Biochemist: The target is a Streptomyces protein of peptidase inhibitor family I36, with this sequence: MFRGFAVPATLLASTALLASVSAGTAAAAPSLSAPLPASGASRAGDVCFWTAAGQHGSSWCYTPPGYTDVPEFLHDKAASFRSNADTAVYAIDWGRGTCYARLIRAHDLADNWPWGARLDGVADTTMGCEVG

The starting design is a 94-residue minibinder: NEEERREQEEIARRIRRAARQLSNPAYAPMAYRFIVHLAIRARSLIVAEAFAEAVRRLREAGYEEQARQVQQLLDLLREGRFDEVRRLAERLAR

Computed backbone of the complex, before any changes:
């Protein structure tokens, strides 16, 4: 997680009608029937990463555009990926004095991805990171 | 030494390039982190104007805390306190 950097979120949706909707919040119980993140791995436009080889284990998906830190369970622990994006993205590794960007081609996958041991974040730009 | 000067010019160029992205919220966190990481290797006054530009852009985008941190790096660099620039940048890069 990127510390100490708060991006201002200015979403002004001033619909005050939600006050009456919140009265029926009994449906706020966590949806135990919701699909696991692994089933979201086949969604168009996303690039998904897993903690185990062969797209197994815990997973998380990056959605372009921009830069996103991976969740803590994936930091330096990714073992496979699958891209459903139509554009390339870059896996980012923050090093001492620089950063490294690894190209993930559109619609590519890796069942055993040794580079994933370096995964810190994902972006659709290198920002000038070293390719490698 | 010519190789070191070339490296510091490259660092300055990369800081300026990253700083141009500070106005875009989708990339500003990445840009700031990259600038701080590049600062770990800043050992020459050649980099000073790039830090100054980054400070200006951080303030313009409303990132006052980050601007203050890069200003500290710039002040140390201008005083020739390069080990302190490296140590502060390493702390910020955590």
């Amino acid at each position: 997680m990127f510390r100490g950097f708060a991006v201002p979120a200015t979403l002004l949706a001033s619909t005050a009608l939600l006050a009456s909707v919140s009265a029926g919040t009994a449906a706020a119980a966590p949806s135990l029937s919701a699909p696991l993140p692994a089933s979201g791995a086949s969604r168009a436009g996303d690039v998904c990463f897993w903690t185990a080889a062969g797209q197994h284990g815990s997973s998380w998906c990056y959605t372009p555009p921009g830069y996103t830190d991976v969740p803590e369970f994936l930091h330096d622990k990714a073992a496979s990926f699958r891209s459903n994006a139509d554009t390339a993205v870059y896996a980012i590794d923050w090093g001492r004095g620089t950063c490294y960007a690894r190209l993930i081609r559109a619609h590519d996958l890796a069942d055993n991805w040794p580079w994933g041991a370096r995964l810190d974040g994902v972006a659709d730009t290198t920002m000038g990171c070293e390719v490698g | 030494n010519e190789e070191e000067r070339r490296e510091q010019e490259e660092i300055a160029r990369r800081i300026r390039r990253a700083a141009r992205q500070l106005s875009n919220p989708a990339y500003a966190p990445m840009a700031y982190r990259f600038i701080v990481h590049l600062a770990i290797r800043a050992r020459s006054l050649i980099v000073a104007e790039a830090f100054a530009e980054a400070v200006r852009r951080l303030r313009e985008a409303g990132y006052e805390e980050q601007a203050r941190q890069v200003q500290q790096l710039l002040d140390l660099l201008r005083e020739g306190r390069f080990d302190e620039v490296r140590r502060l940048a390493e702390r910020l890069a955590r």

Where does it sit?

Structural biologist: Every structure and effect here is computed, and none comes from a binding measurement. The binder's second helix and the preceding loop lie across target strands and loops. The target offers hydrophobic Tyr67, Ile92, Trp94 and Met127, charged Asp69 and Arg96, and accessible backbone at Gly95, Gly97 and Gly128. Binder Met30 and Phe34 occupy the middle. Each variant is compared with the parent, the best design so far.

Biochemist: What does Ala18→Tyr/Tyr63→Met/Gln66→Gly/Arg94→Tyr do to the binder?

Structural biologist: Predicted binding is greatly reduced. In the parent, Ala18 grazes target Met127, while Tyr63 and Gln66 rest against target Phe5. The variant cannot be placed reliably, so its contacts are unknown.

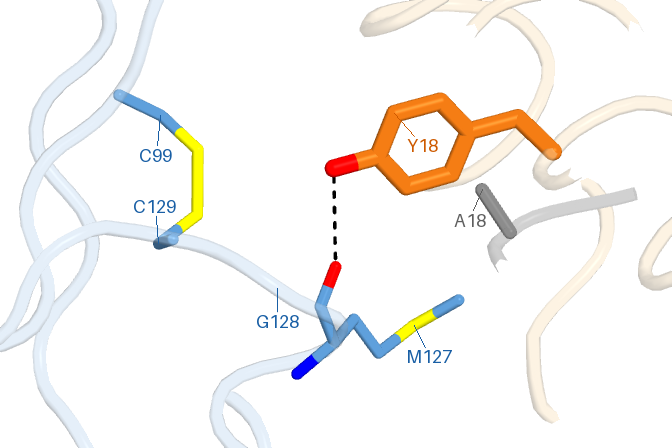
Ala18→Tyr, with the old side chain gray, the new one orange, and target residues including Met127 and Gly128 blue. Each close-up shows one of several predicted models, with close polar atoms joined by dashes; the discussion ignores those that don't recur across predictions.

Biochemist: And Ala26→Leu/Arg33→Met/His37→Leu/Arg94→Asp?

Structural biologist: The predicted effect is negative. Leu26 keeps the backbone hydrogen bond to target Tyr67. Met33 and Leu37 still touch target Trp94, but give up a salt bridge to target Asp69 and a hydrogen bond to target Gly95, respectively. Hydrophobic contact may not repay those losses.

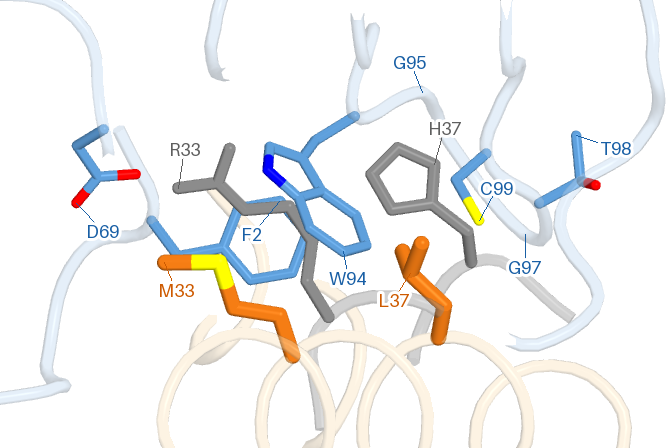
His37→Leu and Arg33→Met with target Asp69, Trp94 and Gly95.

Biochemist: What about Pro29→Val/Arg33→Tyr/Leu38→Phe/Arg41→His?

Structural biologist: It is expected to be a much weaker binder. It replaces the arginines that meet target Asp69 and Gly97, but no dependable structure emerges to show which change matters.

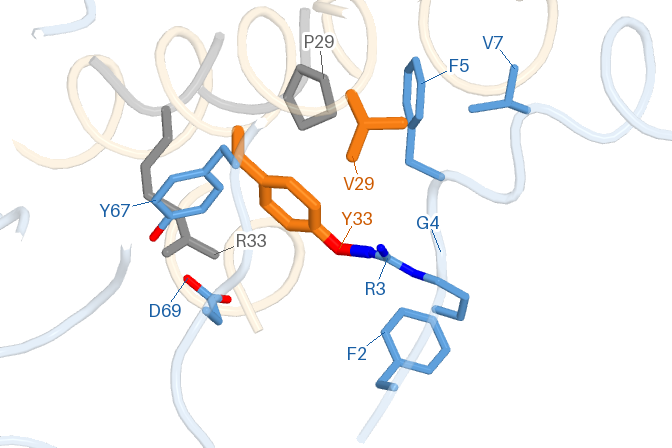
Arg33→Tyr and Pro29→Val with target Phe2, Phe5 and Asp69.

Biochemist: Met30→Phe/Arg33→Tyr/Leu38→Gln/Arg86→Asp?

Structural biologist: Predicted binding is essentially unchanged, so the parent stays. Phe30 keeps methionine's partners and also reaches target Thr125, Thr126 and Cys129. Tyr33 loses the salt bridge to target Asp69, while Asp86 forms one with target Arg96, where like charges previously met. Gains and losses may cancel.

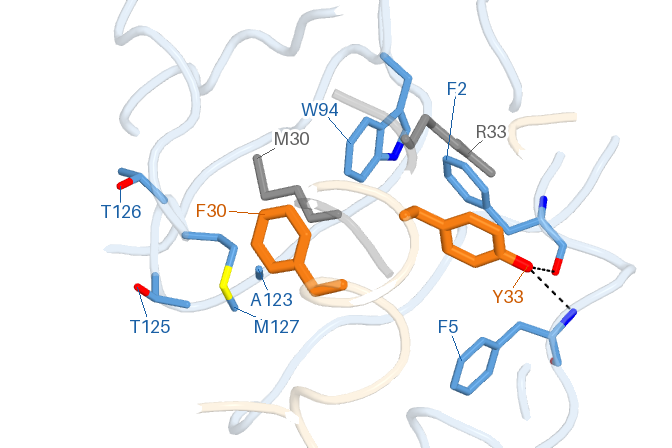
Met30→Phe and Arg33→Tyr with target Trp94, Thr125 and Met127.

Biochemist: How does Ala18→Leu/Tyr32→Phe/Leu38→Tyr/Ile40→Val fare?

Structural biologist: The modelled interface deteriorates sharply, leaving no trustworthy arrangement. Ala18 and Leu38 lie just within reach of target Met127 and Gly97, so larger side chains might crowd those edges.

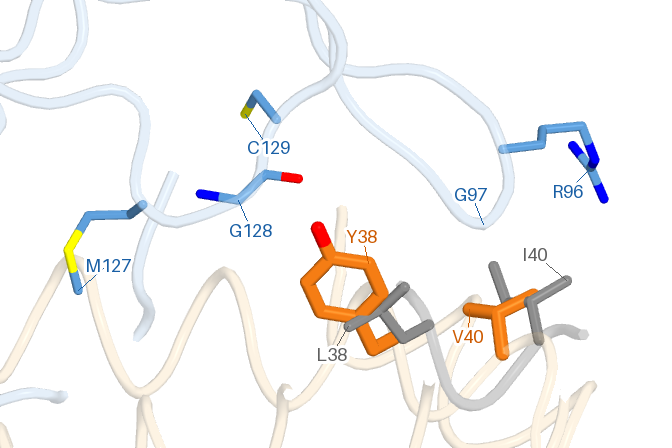
Leu38→Tyr and Ile40→Val with target Arg96 and Gly97.

Biochemist: And Ala28→Gln/Phe34→Leu/Ile40→Arg/Tyr63→Arg?

Structural biologist: The predicted effect is about neutral. Positions 28 and 63 release target Phe5, Leu34 loses target Met127, and Arg40 brings a like charge beside target Arg96. New hydrogen bonds from binder Arg14 to target Thr98 and Gly128 may compensate.

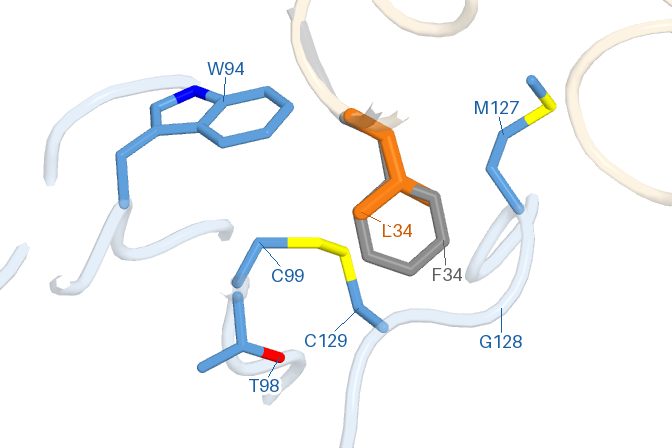
Phe34→Leu with target Trp94, Cys99 and Met127.

Biochemist: What happens with Arg33→Pro/Ile40→Val/Tyr63→Phe/Glu90→Ser?

Structural biologist: Predicted binding is much reduced. Arg33's salt bridge to target Asp69 and Glu90's to target Arg96 both disappear. Proline, lacking a backbone amide hydrogen, may also disturb the second helix.

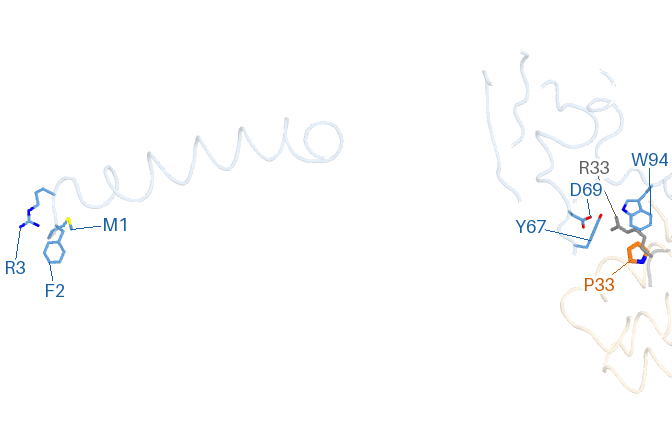
Arg33→Pro with target Asp69 and Trp94.

Biochemist: Arg33→Val/Phe34→Ala/Arg41→Met/Tyr63→Ile?

Structural biologist: A far weaker binder is expected, and its placement is uncertain. Alanine probably cannot fill Phe34's space between target Trp94 and Met127, and Val33 has no charge to pair with target Asp69.

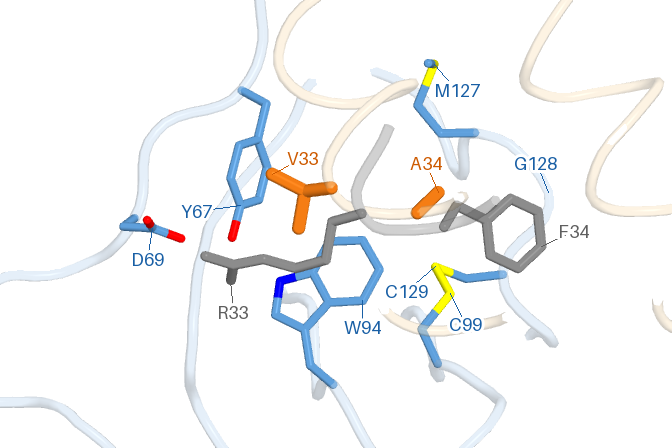
Phe34→Ala and Arg33→Val with target Asp69, Trp94 and Met127.

Biochemist: What of Arg14→Lys/Ala18→Leu/Ala26→Met/Phe34→Leu?

Structural biologist: The predicted effect is strongly negative, with no reliable complex. Leu34 is tolerated in the earlier variant where Arg14 bonds to the target, so losing that arginine or enlarging Ala18 may matter here.

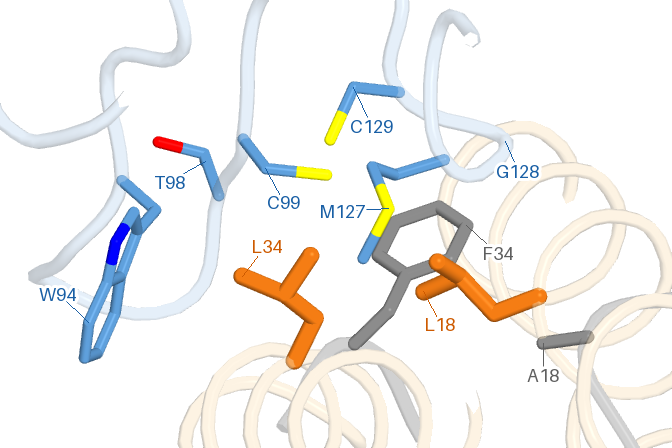
Phe34→Leu and Ala18→Leu with target Trp94, Met127 and Gly128.

Biochemist: And Ala18→Ile/Tyr32→Val/Phe34→Asn/Arg41→Tyr?

Structural biologist: The modelled interface deteriorates severely, and the new contacts cannot be read. The binder loses the rings of Tyr32, against target Phe2 and Phe5, and Phe34, against target Trp94. Small, polar asparagine plausibly suits that hydrophobic center poorly.

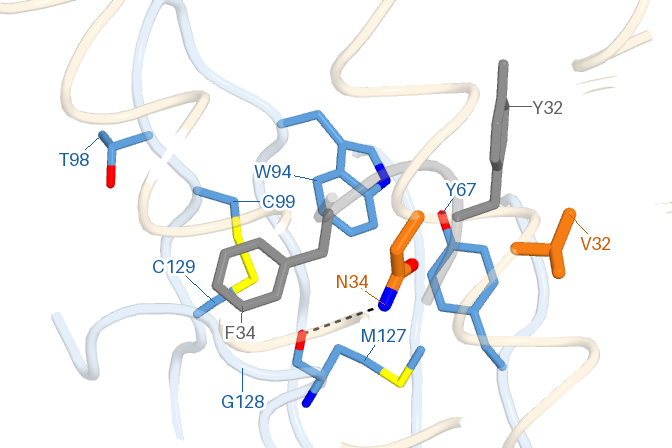
Phe34→Asn and Tyr32→Val with target Tyr67, Trp94 and Met127.

Biochemist: How about Ala31→Ile/Phe34→Val/Tyr63→Leu/Gln66→Tyr?

Structural biologist: Predicted binding is sharply reduced. Ile31 still meets target Met127, but Val34 no longer does. Contacts with target Phe5 are lost, as is Ala26's backbone bond to target Tyr67. Arg14 gains hydrogen bonds to the target, apparently not enough to compensate.

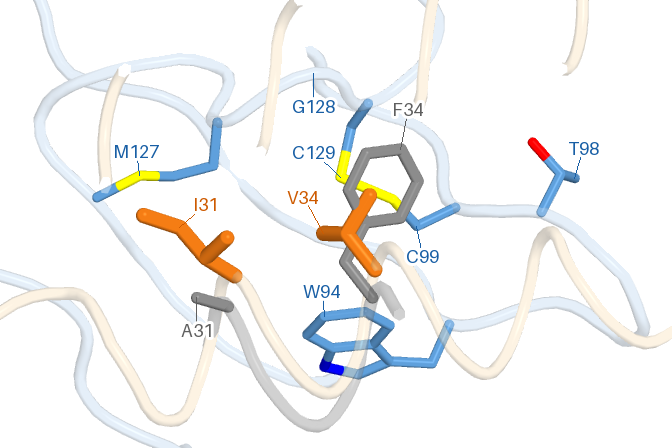
Phe34→Val and Ala31→Ile with target Trp94, Cys99 and Met127.

Biochemist: Ile40→Val alone?

Structural biologist: Predicted binding is about unchanged. The shorter side chain keeps target Gly97 and lets go of target Arg96, suggesting that the latter contact contributes little.

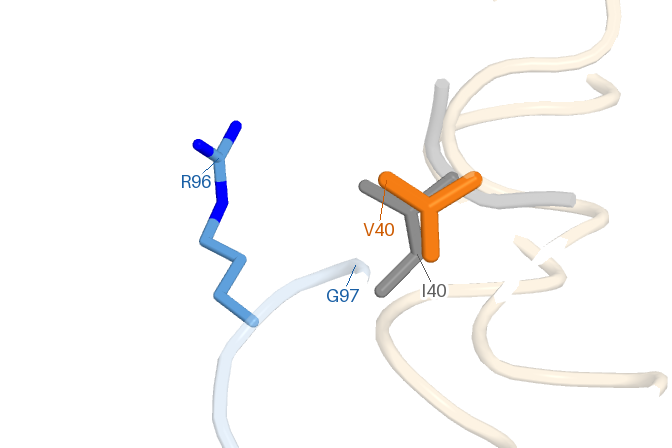
Ile40→Val with target Arg96 and Gly97.

Biochemist: What comes of Ala26→Leu/Met30→Val/Arg33→Met/Phe34→Met?

Structural biologist: The modelled interface deteriorates greatly, and the binder finds no dependable position. Valine may be too short to span Met30's contacts with target Tyr67, Trp94 and Met127. Position 34 also loses its ring, and position 33 the charge that pairs with target Asp69.

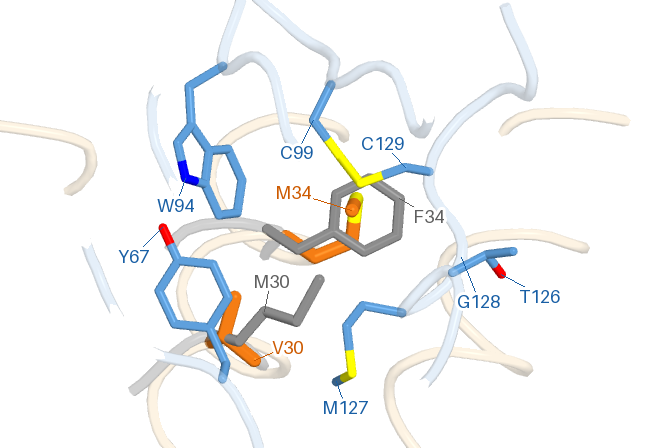
Met30→Val and Phe34→Met with target Tyr67, Trp94 and Met127.

Biochemist: And Ala31→Asp?

Structural biologist: This is expected to be a much weaker binder. Alanine nestles against target Met127, whereas aspartate only brushes it. A carboxylate is costly to strip of water, which likely makes it a poor neighbor for methionine.

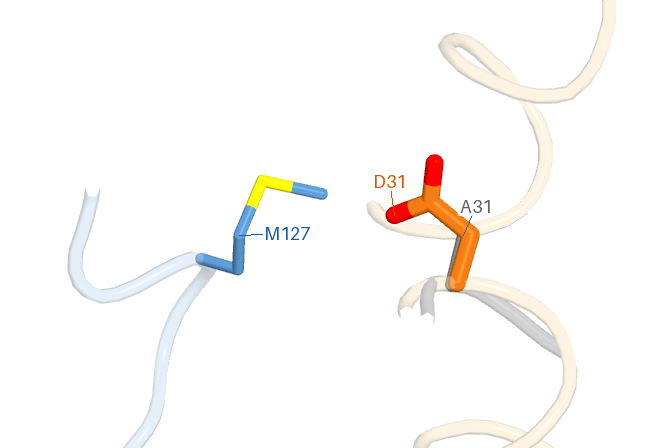
Ala31→Asp with target Met127.

Biochemist: What about Phe34→Trp?

Structural biologist: The modelled interface improves, and this becomes the parent. Tryptophan retains target Trp94, Cys99 and Met127, trades target Gly128 for Thr98 and Cys129, and hydrogen bonds to the backbone of target Met127. The benefit plausibly comes from a broader ring that can also donate a hydrogen bond.

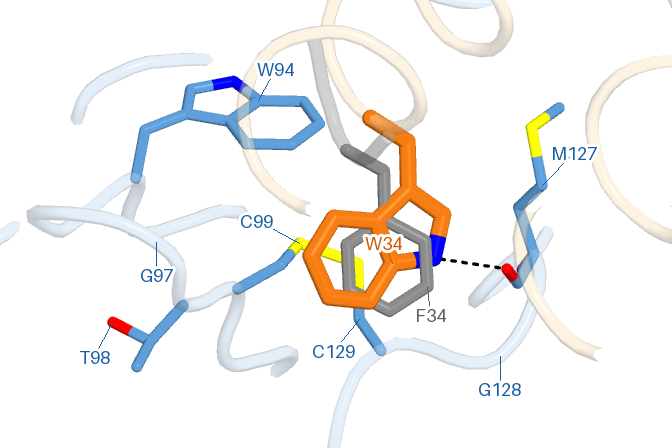
Phe34→Trp with target Trp94, Thr98, Met127 and Cys129.

Biochemist: And Pro29→Ile/Trp34→Tyr/His37→Gln/Arg94→Glu?

Structural biologist: Predicted binding is improved, so these changes are carried forward. Position 29 moves from target Phe5 to target Tyr67. Tyr34 remains an aromatic donor, now bonding to the backbone of target Gly128. Gln37 keeps histidine's bonds to the backbone of target Gly95 and Gly97, while touching target Thr98 instead of Trp94. Glu94 makes no lasting contact. Binder Arg14 and Arg41 also gain bonds to target backbone, but no single change can take the credit.

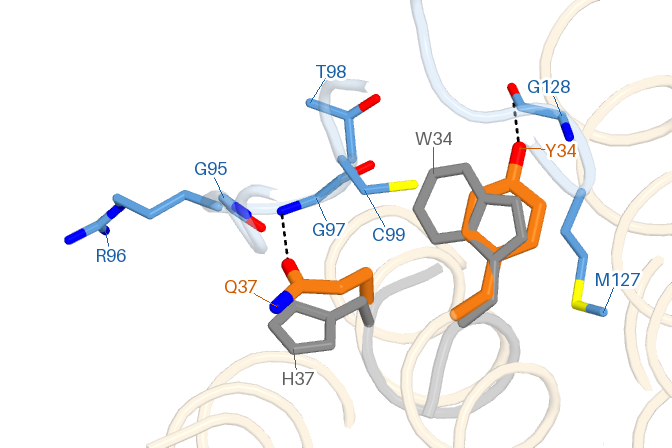
Trp34→Tyr and His37→Gln with target Gly95, Gly97 and Gly128.

Biochemist: What does Ile40→Arg do?

Structural biologist: The predicted effect is strongly negative. The binder shifts, position 40 leaves target Arg96 and Gly97, Tyr34 loses target Met127, and Arg14 loses its bond to target Gly128. Repulsion from target Arg96 may contribute, although an earlier variant tolerates Arg40, so the cost seems to depend on the surrounding residues.

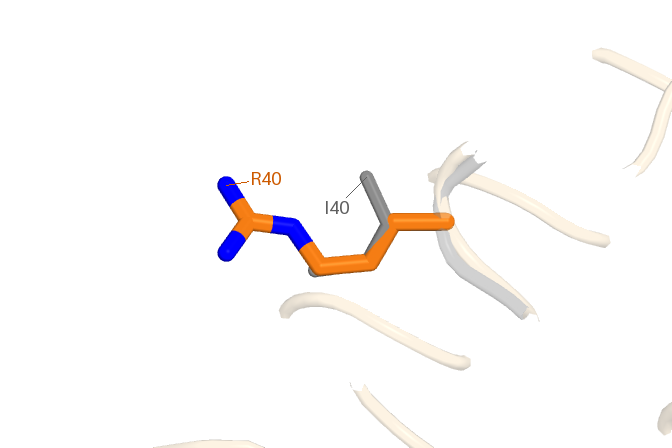
Ile40→Arg, with the old binder overlaid on the new pose.

Biochemist: Which design is best overall?

Structural biologist: The one carrying Pro29→Ile/Phe34→Tyr/His37→Gln/Arg94→Glu, expected to be a far stronger binder than the start: NEEERREQEEIARRIRRAARQLSNPAYAIMAYRYIVQLAIRARSLIVAEAFAEAVRRLREAGYEEQARQVQQLLDLLREGRFDEVRRLAERLAE

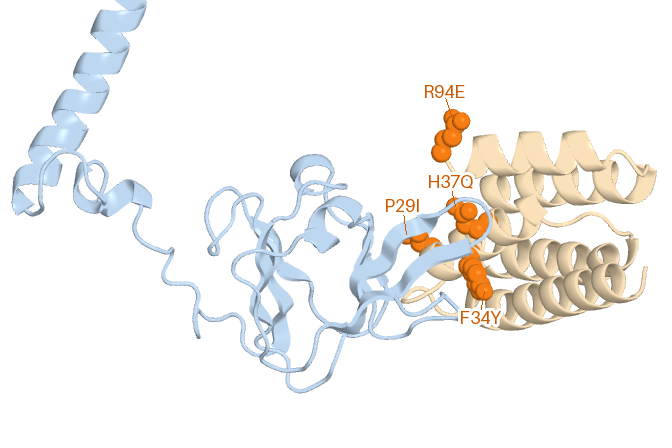
The whole final complex, with the target pale blue, the binder pale orange, and side chains that differ from the start as orange spheres.

Biochemist: So what does this target want from a binder?

Structural biologist: The predictions favor a hydrophobic center bordered by polar contacts. Position 34 does best with an aromatic hydrogen bond donor, tryptophan or tyrosine, against target Trp94 and Met127. Position 30 suits a large nonpolar side chain, and position 31 suits alanine. Around them, the favored design has Ala26 and Ile29 at target Tyr67, Tyr27 bonded to target Asp124, and a polar residue at 37 reaching target backbone. Arg33 and Glu90 complement target Asp69 and Arg96.

The predictions disfavor aspartate at 31 and, in the best design, arginine at 40. Small residues at 34, bulky ones at 18 and proline at 33 also look unfavorable, though that evidence comes only from combined changes.